Interviewer: What is the target?

Designer: It is a glyoxalase/bleomycin resistance protein/dioxygenase from Alphaproteobacteria. The site spans helices, strands and loops, mixing hydrophobic side chains, acidic groups and exposed backbone.

Interviewer: The target sequence is: MKLEFHHINFVSEDVDRLHDFYTQVLGLDDIPIQSFPRPNATNSSGYDGKIRFATDGKMQMHLATKDLTVAFKNGEVINPIEKGHIAFKTDDIAAFMVLLDNKGIPYSDYGTAFAKEWHQVFFHDPEGNVIEVHQSVG

The starting antibody Fv is: VH: EVKLVESGGGLVKPGGSLKLSCTASGIDLSENSMSWVRQIPEKRLEWVASITRSGYAYYPDSVKGRFTISRDNVRNILYLQMSSLRSEDTALYYCARGTFFDYWGQGTLVTVSS VL: DIVMTQAAFSNPVTLGTSASISCRSTKSVLYGKIDKYVYWYLQKPGQSPQLLIYQTSYRFSGVPDRFSSSGSGTDFTLRISRVEAEDVGVYYCAQNLNKLSTFGGGTKLEIK

Predicted complex (target, then binder):
């Protein structure tokens, strides 16, 4: 299994203002919202907050409105949209979850609850930073 | 409103088998981790099985190899297949959502006795 | 396995006063600095358990603010200010650090 950096998620009170900062000051390019389709969550289990995207062509920024309820709504411990997170992409999410289990690292498996095309898993480093690992599906 | 309704409990002899069902409404089992928790009457609670939204099942050593959790996402039903039952498996069996059990059913009683 | 230990009975309390219920674990219920793996439940007579506190310190939806929790590592406390008659029941702590949930034996709250 191989891991590579994919994105950083920052949480914001004003996503448009933050997006303007990164695009205007740091010169990042906008990524259209339509590039990241979200599932329709009839049971309120997904994330329905505002999110904007930017990139330098290699790594992405995901700028999202804080949502303190998302872990609770999904029956999970780790909230990836409370303080933000850094994300990696893998070609084998199942093997990665086995690795976490073997090392005794607690994790939250959100499946495709946030993104139709990604199986996402979240965990903490020992300092409490939130890390995402996902695999493209579908 | 989330509602979980267990059924399939009853009297069974040691060594026997029983399959419990939990019908869920107000949540989609394909989007939720689900668990079974049992309670020996007026005594402790014991977690006995969970299945993640991705379909991974896990169990404590006390039931591993004898119990199997599964689900039917189309009918929105959670199952617990129990085999090689012992007298110490006598309990009220609850269906619960998630791994921290924020919604519970009413329970279904399993009695293992000769 | 992580064993959660509770006294079987609380000290009896007068209505309107505070009660504390203690829970101890045989191992630290932490991953690094993360302290979000302890839960508290109330089982009222004749009812299923109900979640009171999730992720160590957060009140579940609809739980009155007179319930609070504290603790870290191996020692955890549920506090009930202004105890009411409806608070009678058995209180359980639980942990789920590595998916292998274990419950305390329960503490029965008694009213004088």
């Amino acid at each position: 299994m191989k891991l590579e950096f994919h994105h950083i998620n920052f949480v914001s009170e004003d996503v448009d203002r933050l997006h303007d900062f990164y695009t205007q000051v740091l010169g990042l390019d906008d990524i259209p919202i339509q590039s990241f389709p979200r599932p329709n969550a009839t049971n309120s289990s997904g994330y329905d907050g505002k999110i904007r995207f930017a990139t330098d062509g290699k790594m992405q920024m995901h700028l999202a409105t804080k949502d303190l309820t998302v872990a609770f709504k999904n029956g999970e411990v780790i909230n990836p949209i409370e303080k933000g997170h850094i994300a990696f992409k893998t070609d084998d999410i199942a093997a990665f979850m086995v690795l976490l289990d073997n090392k005794g690292i607690p994790y939250s498996d959100y499946g495709t609850a946030f993104a139709k095309e990604w199986h996402q898993v979240f965990f903490h480093d020992p300092e409490g930073n939130v890390i995402e690992v996902h695999q493209s599906v579908g | 409103e989330v509602k979980l309704v267990e059924s399939g409990g009853g009297l069974v002899k040691p060594g026997g088998s029983l399959k419990l069902s939990c019908t869920a409404s107000g949540i989609d089992l394909s989007e939720n981790s689900m668990s079974w928790v049992r309670q020996i009457p007026e005594k402790r609670l014991e977690w006995v099985a969970s299945i993640t939204r991705s379909g991974y099942a896990y169990y404590p050593d006390s039931v591993k190899g004898r119990f199997t959790i599964s689900r039917d996402n189309v009918r929105n039903i959670l199952y617990l297949q129990m085999s090689s039952l012992r007298s110490e498996d006598t309990a009220l069996y609850y269906c619960a959502r998630g791994t921290f059990f924020d919604y519970w059913g009413q329970g279904t009683l399993v009695t293992v006795s000769s | 396995d992580i064993v959660m230990t509770q006294a079987a009975f609380s000290n009896p309390v007068t209505l309107g006063t505070s009660a504390s219920i203690s829970c101890r674990s045989t191992k630290s219920v932490l991953y690094g600095k993360i302290d979000k793996y302890v839960y508290w439940y109330l089982q009222k007579p004749g009812q299923s358990p109900q979640l009171l506190i999730y992720q160590t310190s957060y009140r579940f939806s609809g739980v009155p603010d007179r319930f609070s929790s504290s603790g870290s590592g191996t020692d955890f406390t549920l506090r009930i200010s202004r105890v009411e008659a409806e608070d009678v029941g058995v209180y359980y702590c639980a942990q789920n650090l590595n998916k292998l949930s274990t419950f305390g034996g329960g503490t029965k709250l008694e009213i004088k």

How should we read the results?

Designer: All structures and binding effects here are predicted, not measured. H: and L: mark the heavy and light chains, numbered sequentially along each, and target residues have no prefix. Each variant is compared with the baseline, the best design so far.

Interviewer: In CDR-H3, H:F100 rests against F72, G75 and E76. What does H:F100Y do?

Designer: It is predicted to be tolerated, leaving the baseline unchanged. Tyrosine gains a hydrogen bond to the E76 backbone but loses F72, possibly an even trade.

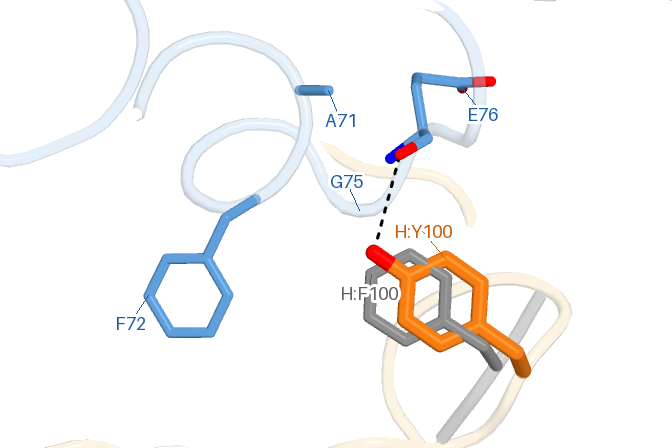
H:F100Y near F72, G75 and E76, with the old side chain gray, the new one orange and target residues blue. Throughout, dashed lines are the polar contacts of just the one model drawn; a bond that most other predictions lack is treated as absent in the text.

Interviewer: What about H:G26L/H:R53H/L:K33T? H:G26 has no stable contact. H:R53 in CDR-H2 hydrogen-bonds to N74, D109 and Y110 and forms a salt bridge with E76. L:K33 in CDR-L1 pairs with E127 and bonds to the P126 backbone.

Designer: This ranks lower, with no reliable bound structure. Removing two positive charges that face glutamates is a plausible cause, though the three mutations cannot be separated.

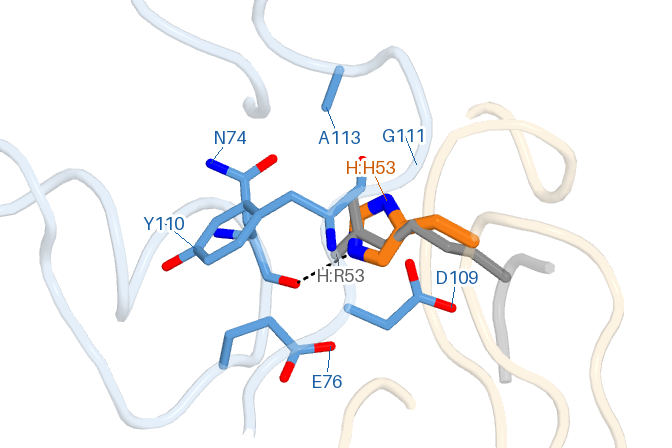
H:R53H with N74, E76, D109 and Y110.

Interviewer: H:R97 in CDR-H3 hydrogen-bonds to the backbone of F72 and K73. How does H:R97E fare?

Designer: It is predicted to weaken binding, and the antibody's placement becomes uncertain. Arginine can donate hydrogen bonds to backbone carbonyls, whereas a charged glutamate cannot, which may explain the loss.

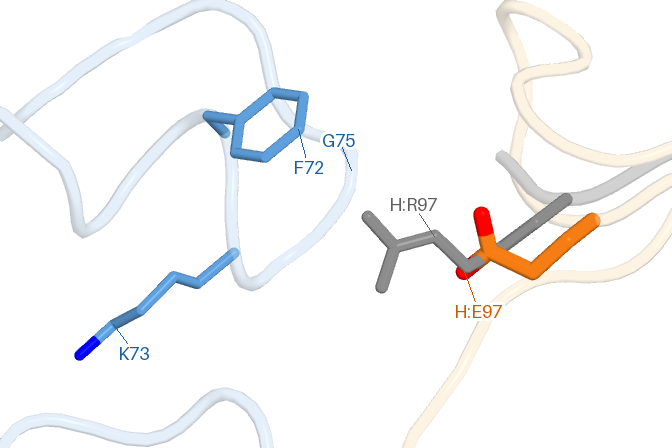
H:R97E beside F72, K73 and G75.

Interviewer: L:G32 in CDR-L1 only grazes P126. What happens with L:G32A?

Designer: Computed binding goes up, making this the baseline. Alanine packs against P126 and forms a backbone hydrogen bond with G128, while L:L97 gains P106, although a few contacts elsewhere fade. The methyl group probably fills a small gap and steadies the loop.

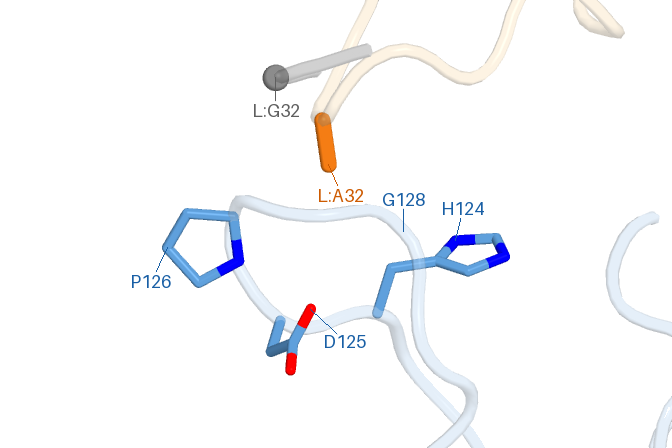
L:G32A among H124, P126 and G128.

Interviewer: Consider H:N32S/H:A57T/L:N98Y. Neither heavy-chain residue holds a contact, and L:N98 in CDR-L3 lies against P106.

Designer: The rank is about the same, so the baseline stays. Tyrosine keeps the P106 contact, serine brushes N74 and threonine finds no partner, so little seems to be added.

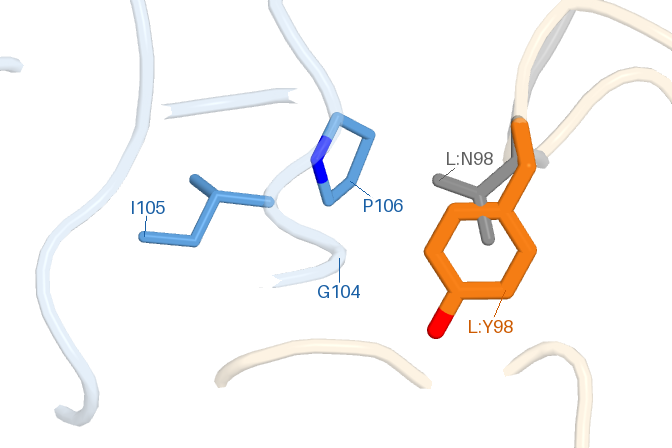
L:N98Y alongside G104, I105 and P106.

Interviewer: And H:F100L/L:A32L/L:Y58R? H:F100 covers F72, G75 and E76, L:A32 meets P126 and G128, and L:Y58 skims E82.

Designer: That is a far poorer predicted binder, with no dependable binding arrangement. Losing the aromatic ring or crowding the alanine's space could each contribute.

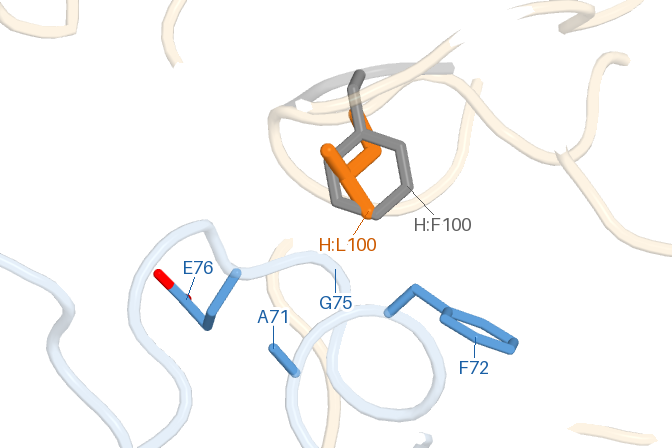
H:F100L near F72, G75 and E76.

Interviewer: Take H:R97K/L:A32D/L:Y54N. H:R97 now only grazes F72 and K73, L:A32 sits at P126 and G128, and the framework residue L:Y54 leans on F72.

Designer: Computed binding goes down sharply, and the complex is again uncertain. Aspartate would put negative charge near E127, and asparagine offers F72 less surface, but neither is tested alone.

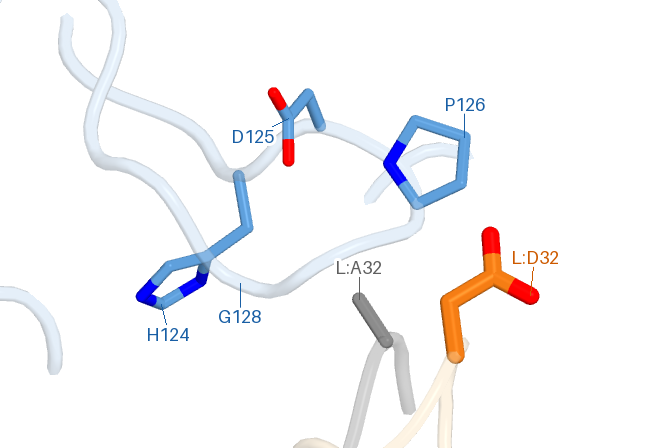
L:A32D with H124, P126 and G128.

Interviewer: What of L:A32L/L:K33P/L:Y39M? The alanine contacts P126 and G128, the lysine pairs with E127, and the tyrosine just reaches V77.

Designer: It ranks lower. Leucine hardly meets P126 and loses the G128 bond, proline touches E127 and G128 without a salt bridge, and methionine has no partner. This loop seems to need precise fit and charge more than added bulk.

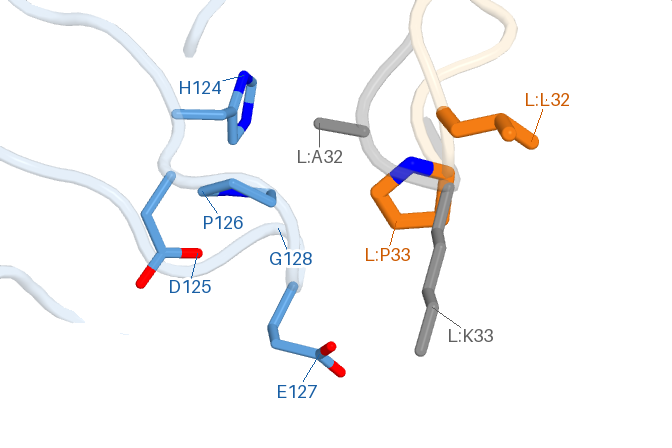
L:K33P/L:A32L against P126, E127 and G128.

Interviewer: How about H:E31D/H:G98A/H:F100Y? H:E31 in CDR-H1 hydrogen-bonds to S45, H:G98 has no lasting contact, and H:F100 lies on F72, G75 and E76.

Designer: The combination is predicted to strengthen binding and becomes the baseline. Alanine packs against G75, tyrosine trades F72 for V77 and bonds to the E76 backbone, and aspartate lightly touches N43, S45 and N74. A closer CDR-H3 fit is plausible. Since H:F100Y alone is neutral on the starting design, the gain may need the other mutations.

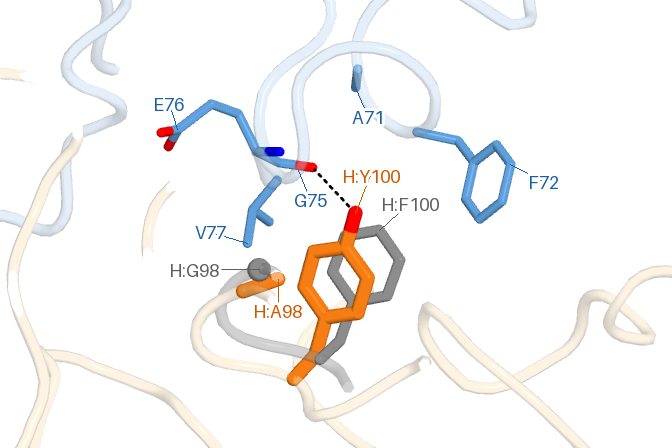
H:F100Y/H:G98A near F72, G75, E76 and V77.

Interviewer: Between those CDR-H3 positions, H:T99 has no regular partner. Does H:T99V matter?

Designer: It is predicted to be tolerated, and the baseline holds. The similarly sized valine only brushes G75, suggesting the hydroxyl contributes little.

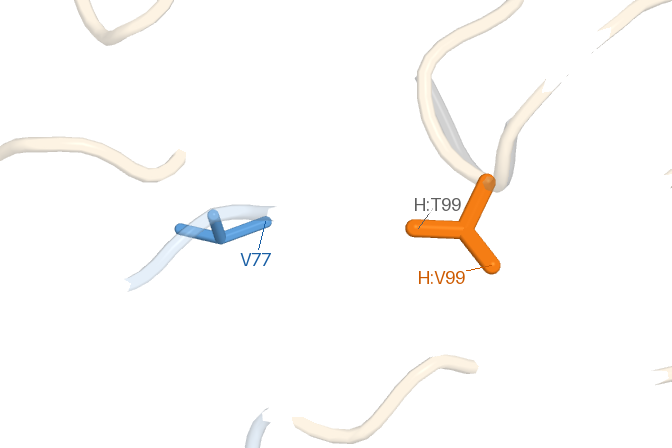
H:T99V in the vicinity of V77.

Interviewer: Now H:D31L/H:D102N/L:Y37W. H:D31 skims N43, S45 and N74, H:D102 touches F72, and L:Y37 rests on V77 and P106.

Designer: Computed binding is essentially unchanged, so none is kept. Leucine packs against S45, asparagine retains F72, and tryptophan covers the same hydrophobic pair. Either large ring appears to serve there.

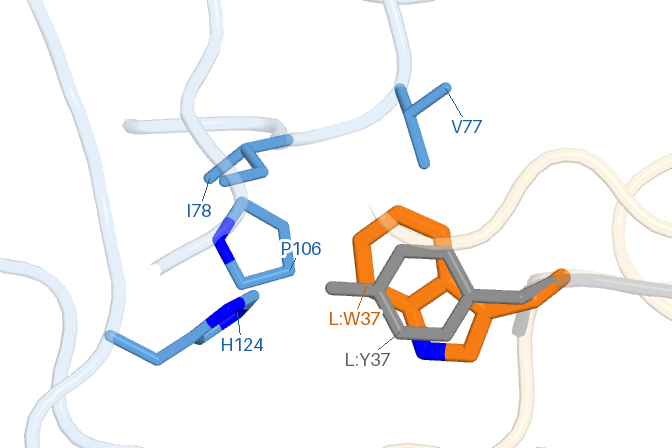
L:Y37W beside V77 and P106.

Interviewer: What follows from H:T52Y/H:Y58N/H:A98L? H:T52 grazes D109, H:Y58 hydrogen-bonds to Y107, and H:A98 sits against G75.

Designer: These are predicted to be very damaging. Neither new CDR-H2 residue holds a contact, and leucine scarcely meets G75. H:S54 also loses H119, and H:R97 its F72 bond. H:T99 gains bonds to G75, but the added bulk may displace both loops.

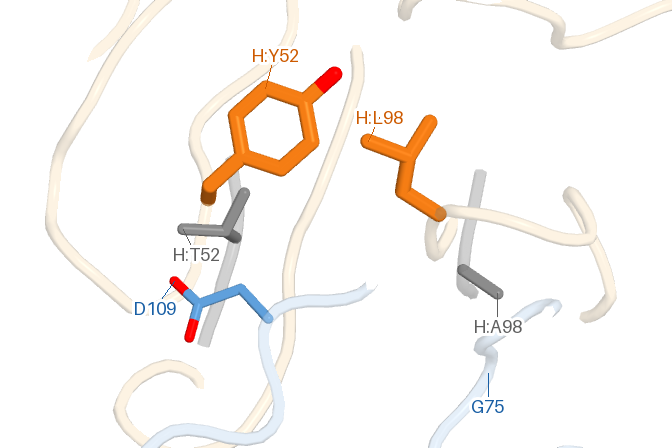
H:A98L/H:T52Y with G75 and D109.

Interviewer: And H:Y56M/H:T99H/L:F60Y? H:Y56 lies against M97, H:T99 has no partner, and L:F60 in CDR-L2 contacts F72.

Designer: This ranks about level and is not adopted. Methionine keeps M97, tyrosine keeps F72, and histidine stays unengaged. H:Y58 picks up D101 as L:K99 loses it, perhaps compensating.

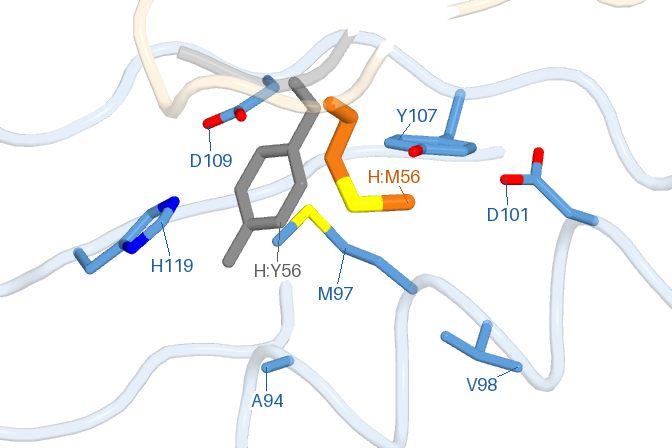
H:Y56M near A94, M97 and V98.

Interviewer: Consider L:I34V/L:N98H/L:K99N. L:I34 touches H124 and G128. L:N98 bonds to the G104 backbone and packs against G104 and P106. L:K99 forms a salt bridge with D101 and lies along Y107.

Designer: It is a poorer predicted binder. Valine loses G128, histidine keeps the G104 bond and P106, and asparagine gives up D101 and barely reaches Y107. The shorter side chains may leave gaps, and this time nothing new takes up D101.

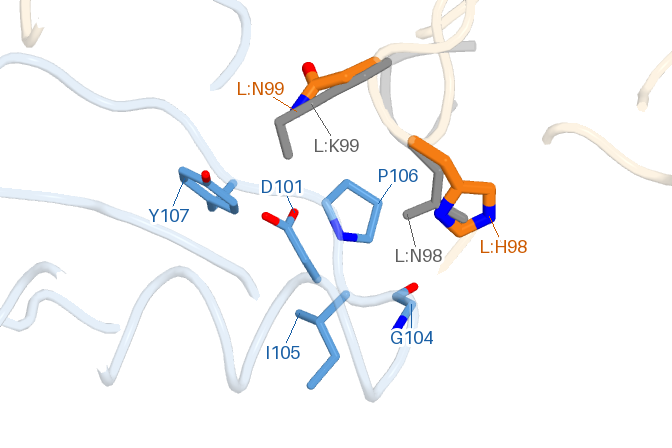
L:N98H/L:K99N with D101, G104, P106 and Y107.

Interviewer: What about H:R53N/H:Y100I/L:F60W? H:R53 engages N74, E76 and Y110, H:Y100 spans G75 to V77, and L:F60 meets F72.

Designer: Computed binding goes down. Asparagine bonds to the Y110 and G111 backbone but loses N74 and the salt bridge. Isoleucine retains only G75, while tryptophan keeps F72. Reduced reach at the two heavy-chain positions is the likely cost.

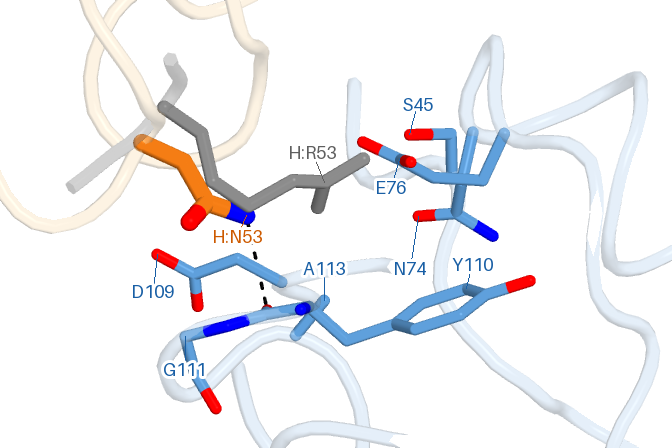
H:R53N among N74, E76, Y110 and G111.

Interviewer: Take H:Y56T/H:Y100F/L:L97Y. H:Y56 contacts M97, H:Y100 covers G75 to V77 and bonds to the E76 backbone, and L:L97 rests on P106.

Designer: It ranks much lower. Threonine misses M97, and phenylalanine regains F72 but loses V77 and the hydrogen bond. The new tyrosine keeps P106, yet its neighbors lose the G104 bond and D101 salt bridge. Phenylalanine matches tyrosine on the starting design, so the uncovered M97 and a disturbed CDR-L3 are stronger suspects.

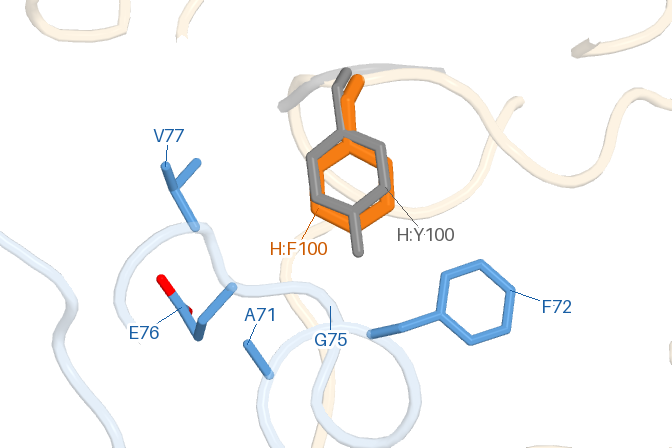
H:Y100F beside F72, G75, E76 and V77.

Interviewer: How does H:D28T/L:D35N/L:N96T do? Neither aspartate has a stable contact, and L:N96 just brushes V77.

Designer: It is predicted to be advantageous and becomes the baseline. H:T28 grazes T42 and the other two hold no contact, so the contacts do not explain the gain. Removing two negative charges might help against an acidic site.

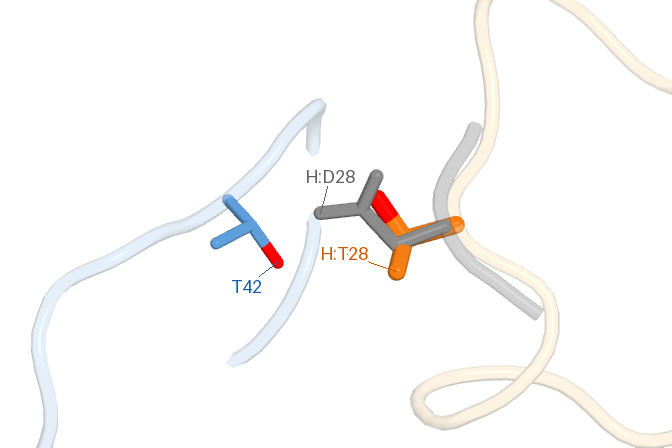
H:D28T near T42.

Interviewer: Which design is best overall?

Designer: That one, carrying H:D28T/H:E31D/H:G98A/H:F100Y and L:G32A/L:D35N/L:N96T. It is a far better predicted binder than the start, with a confidently modelled interface.

Its sequence is: VH: EVKLVESGGGLVKPGGSLKLSCTASGITLSDNSMSWVRQIPEKRLEWVASITRSGYAYYPDSVKGRFTISRDNVRNILYLQMSSLRSEDTALYYCARATYFDYWGQGTLVTVSS VL: DIVMTQAAFSNPVTLGTSASISCRSTKSVLYAKINKYVYWYLQKPGQSPQLLIYQTSYRFSGVPDRFSSSGSGTDFTLRISRVEAEDVGVYYCAQTLNKLSTFGGGTKLEIK

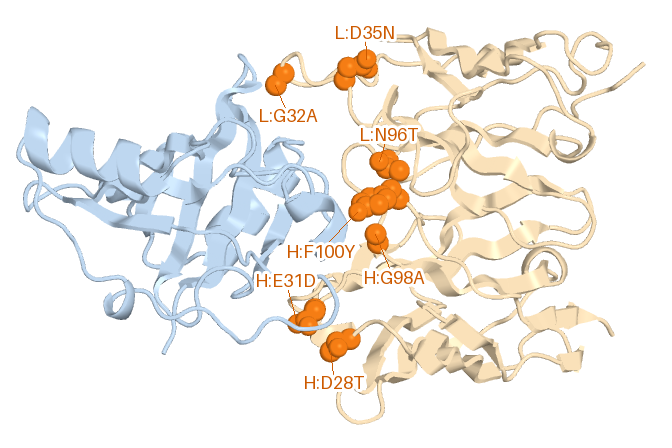
The final complex, with the target pale blue, the binder pale orange and mutated side chains as orange spheres.

Interviewer: What does this target want from a binder?

Designer: The predictions favor small side chains where loops approach closely: alanine at L:32 against P126 and G128 and, less certainly, at H:98 against G75. They favor an aromatic at H:100 over G75 to V77, and sizeable hydrophobic groups at H:56 for M97, L:37 for V77 and P106, and L:60 for F72.

Among polar contacts, they favor arginine at H:97 for the F72 backbone and at H:53 for N74, with H:S54 bonding to D109 and H119. Lysines at L:33, L:36 and L:99 complement E127, E82 and D101.

They disfavor glutamate at H:97 and combinations that enlarge either alanine, shrink H:56 or H:100, or leave those acidic groups unpartnered. Most of that evidence comes from grouped mutations, so the individual assignments remain inferences.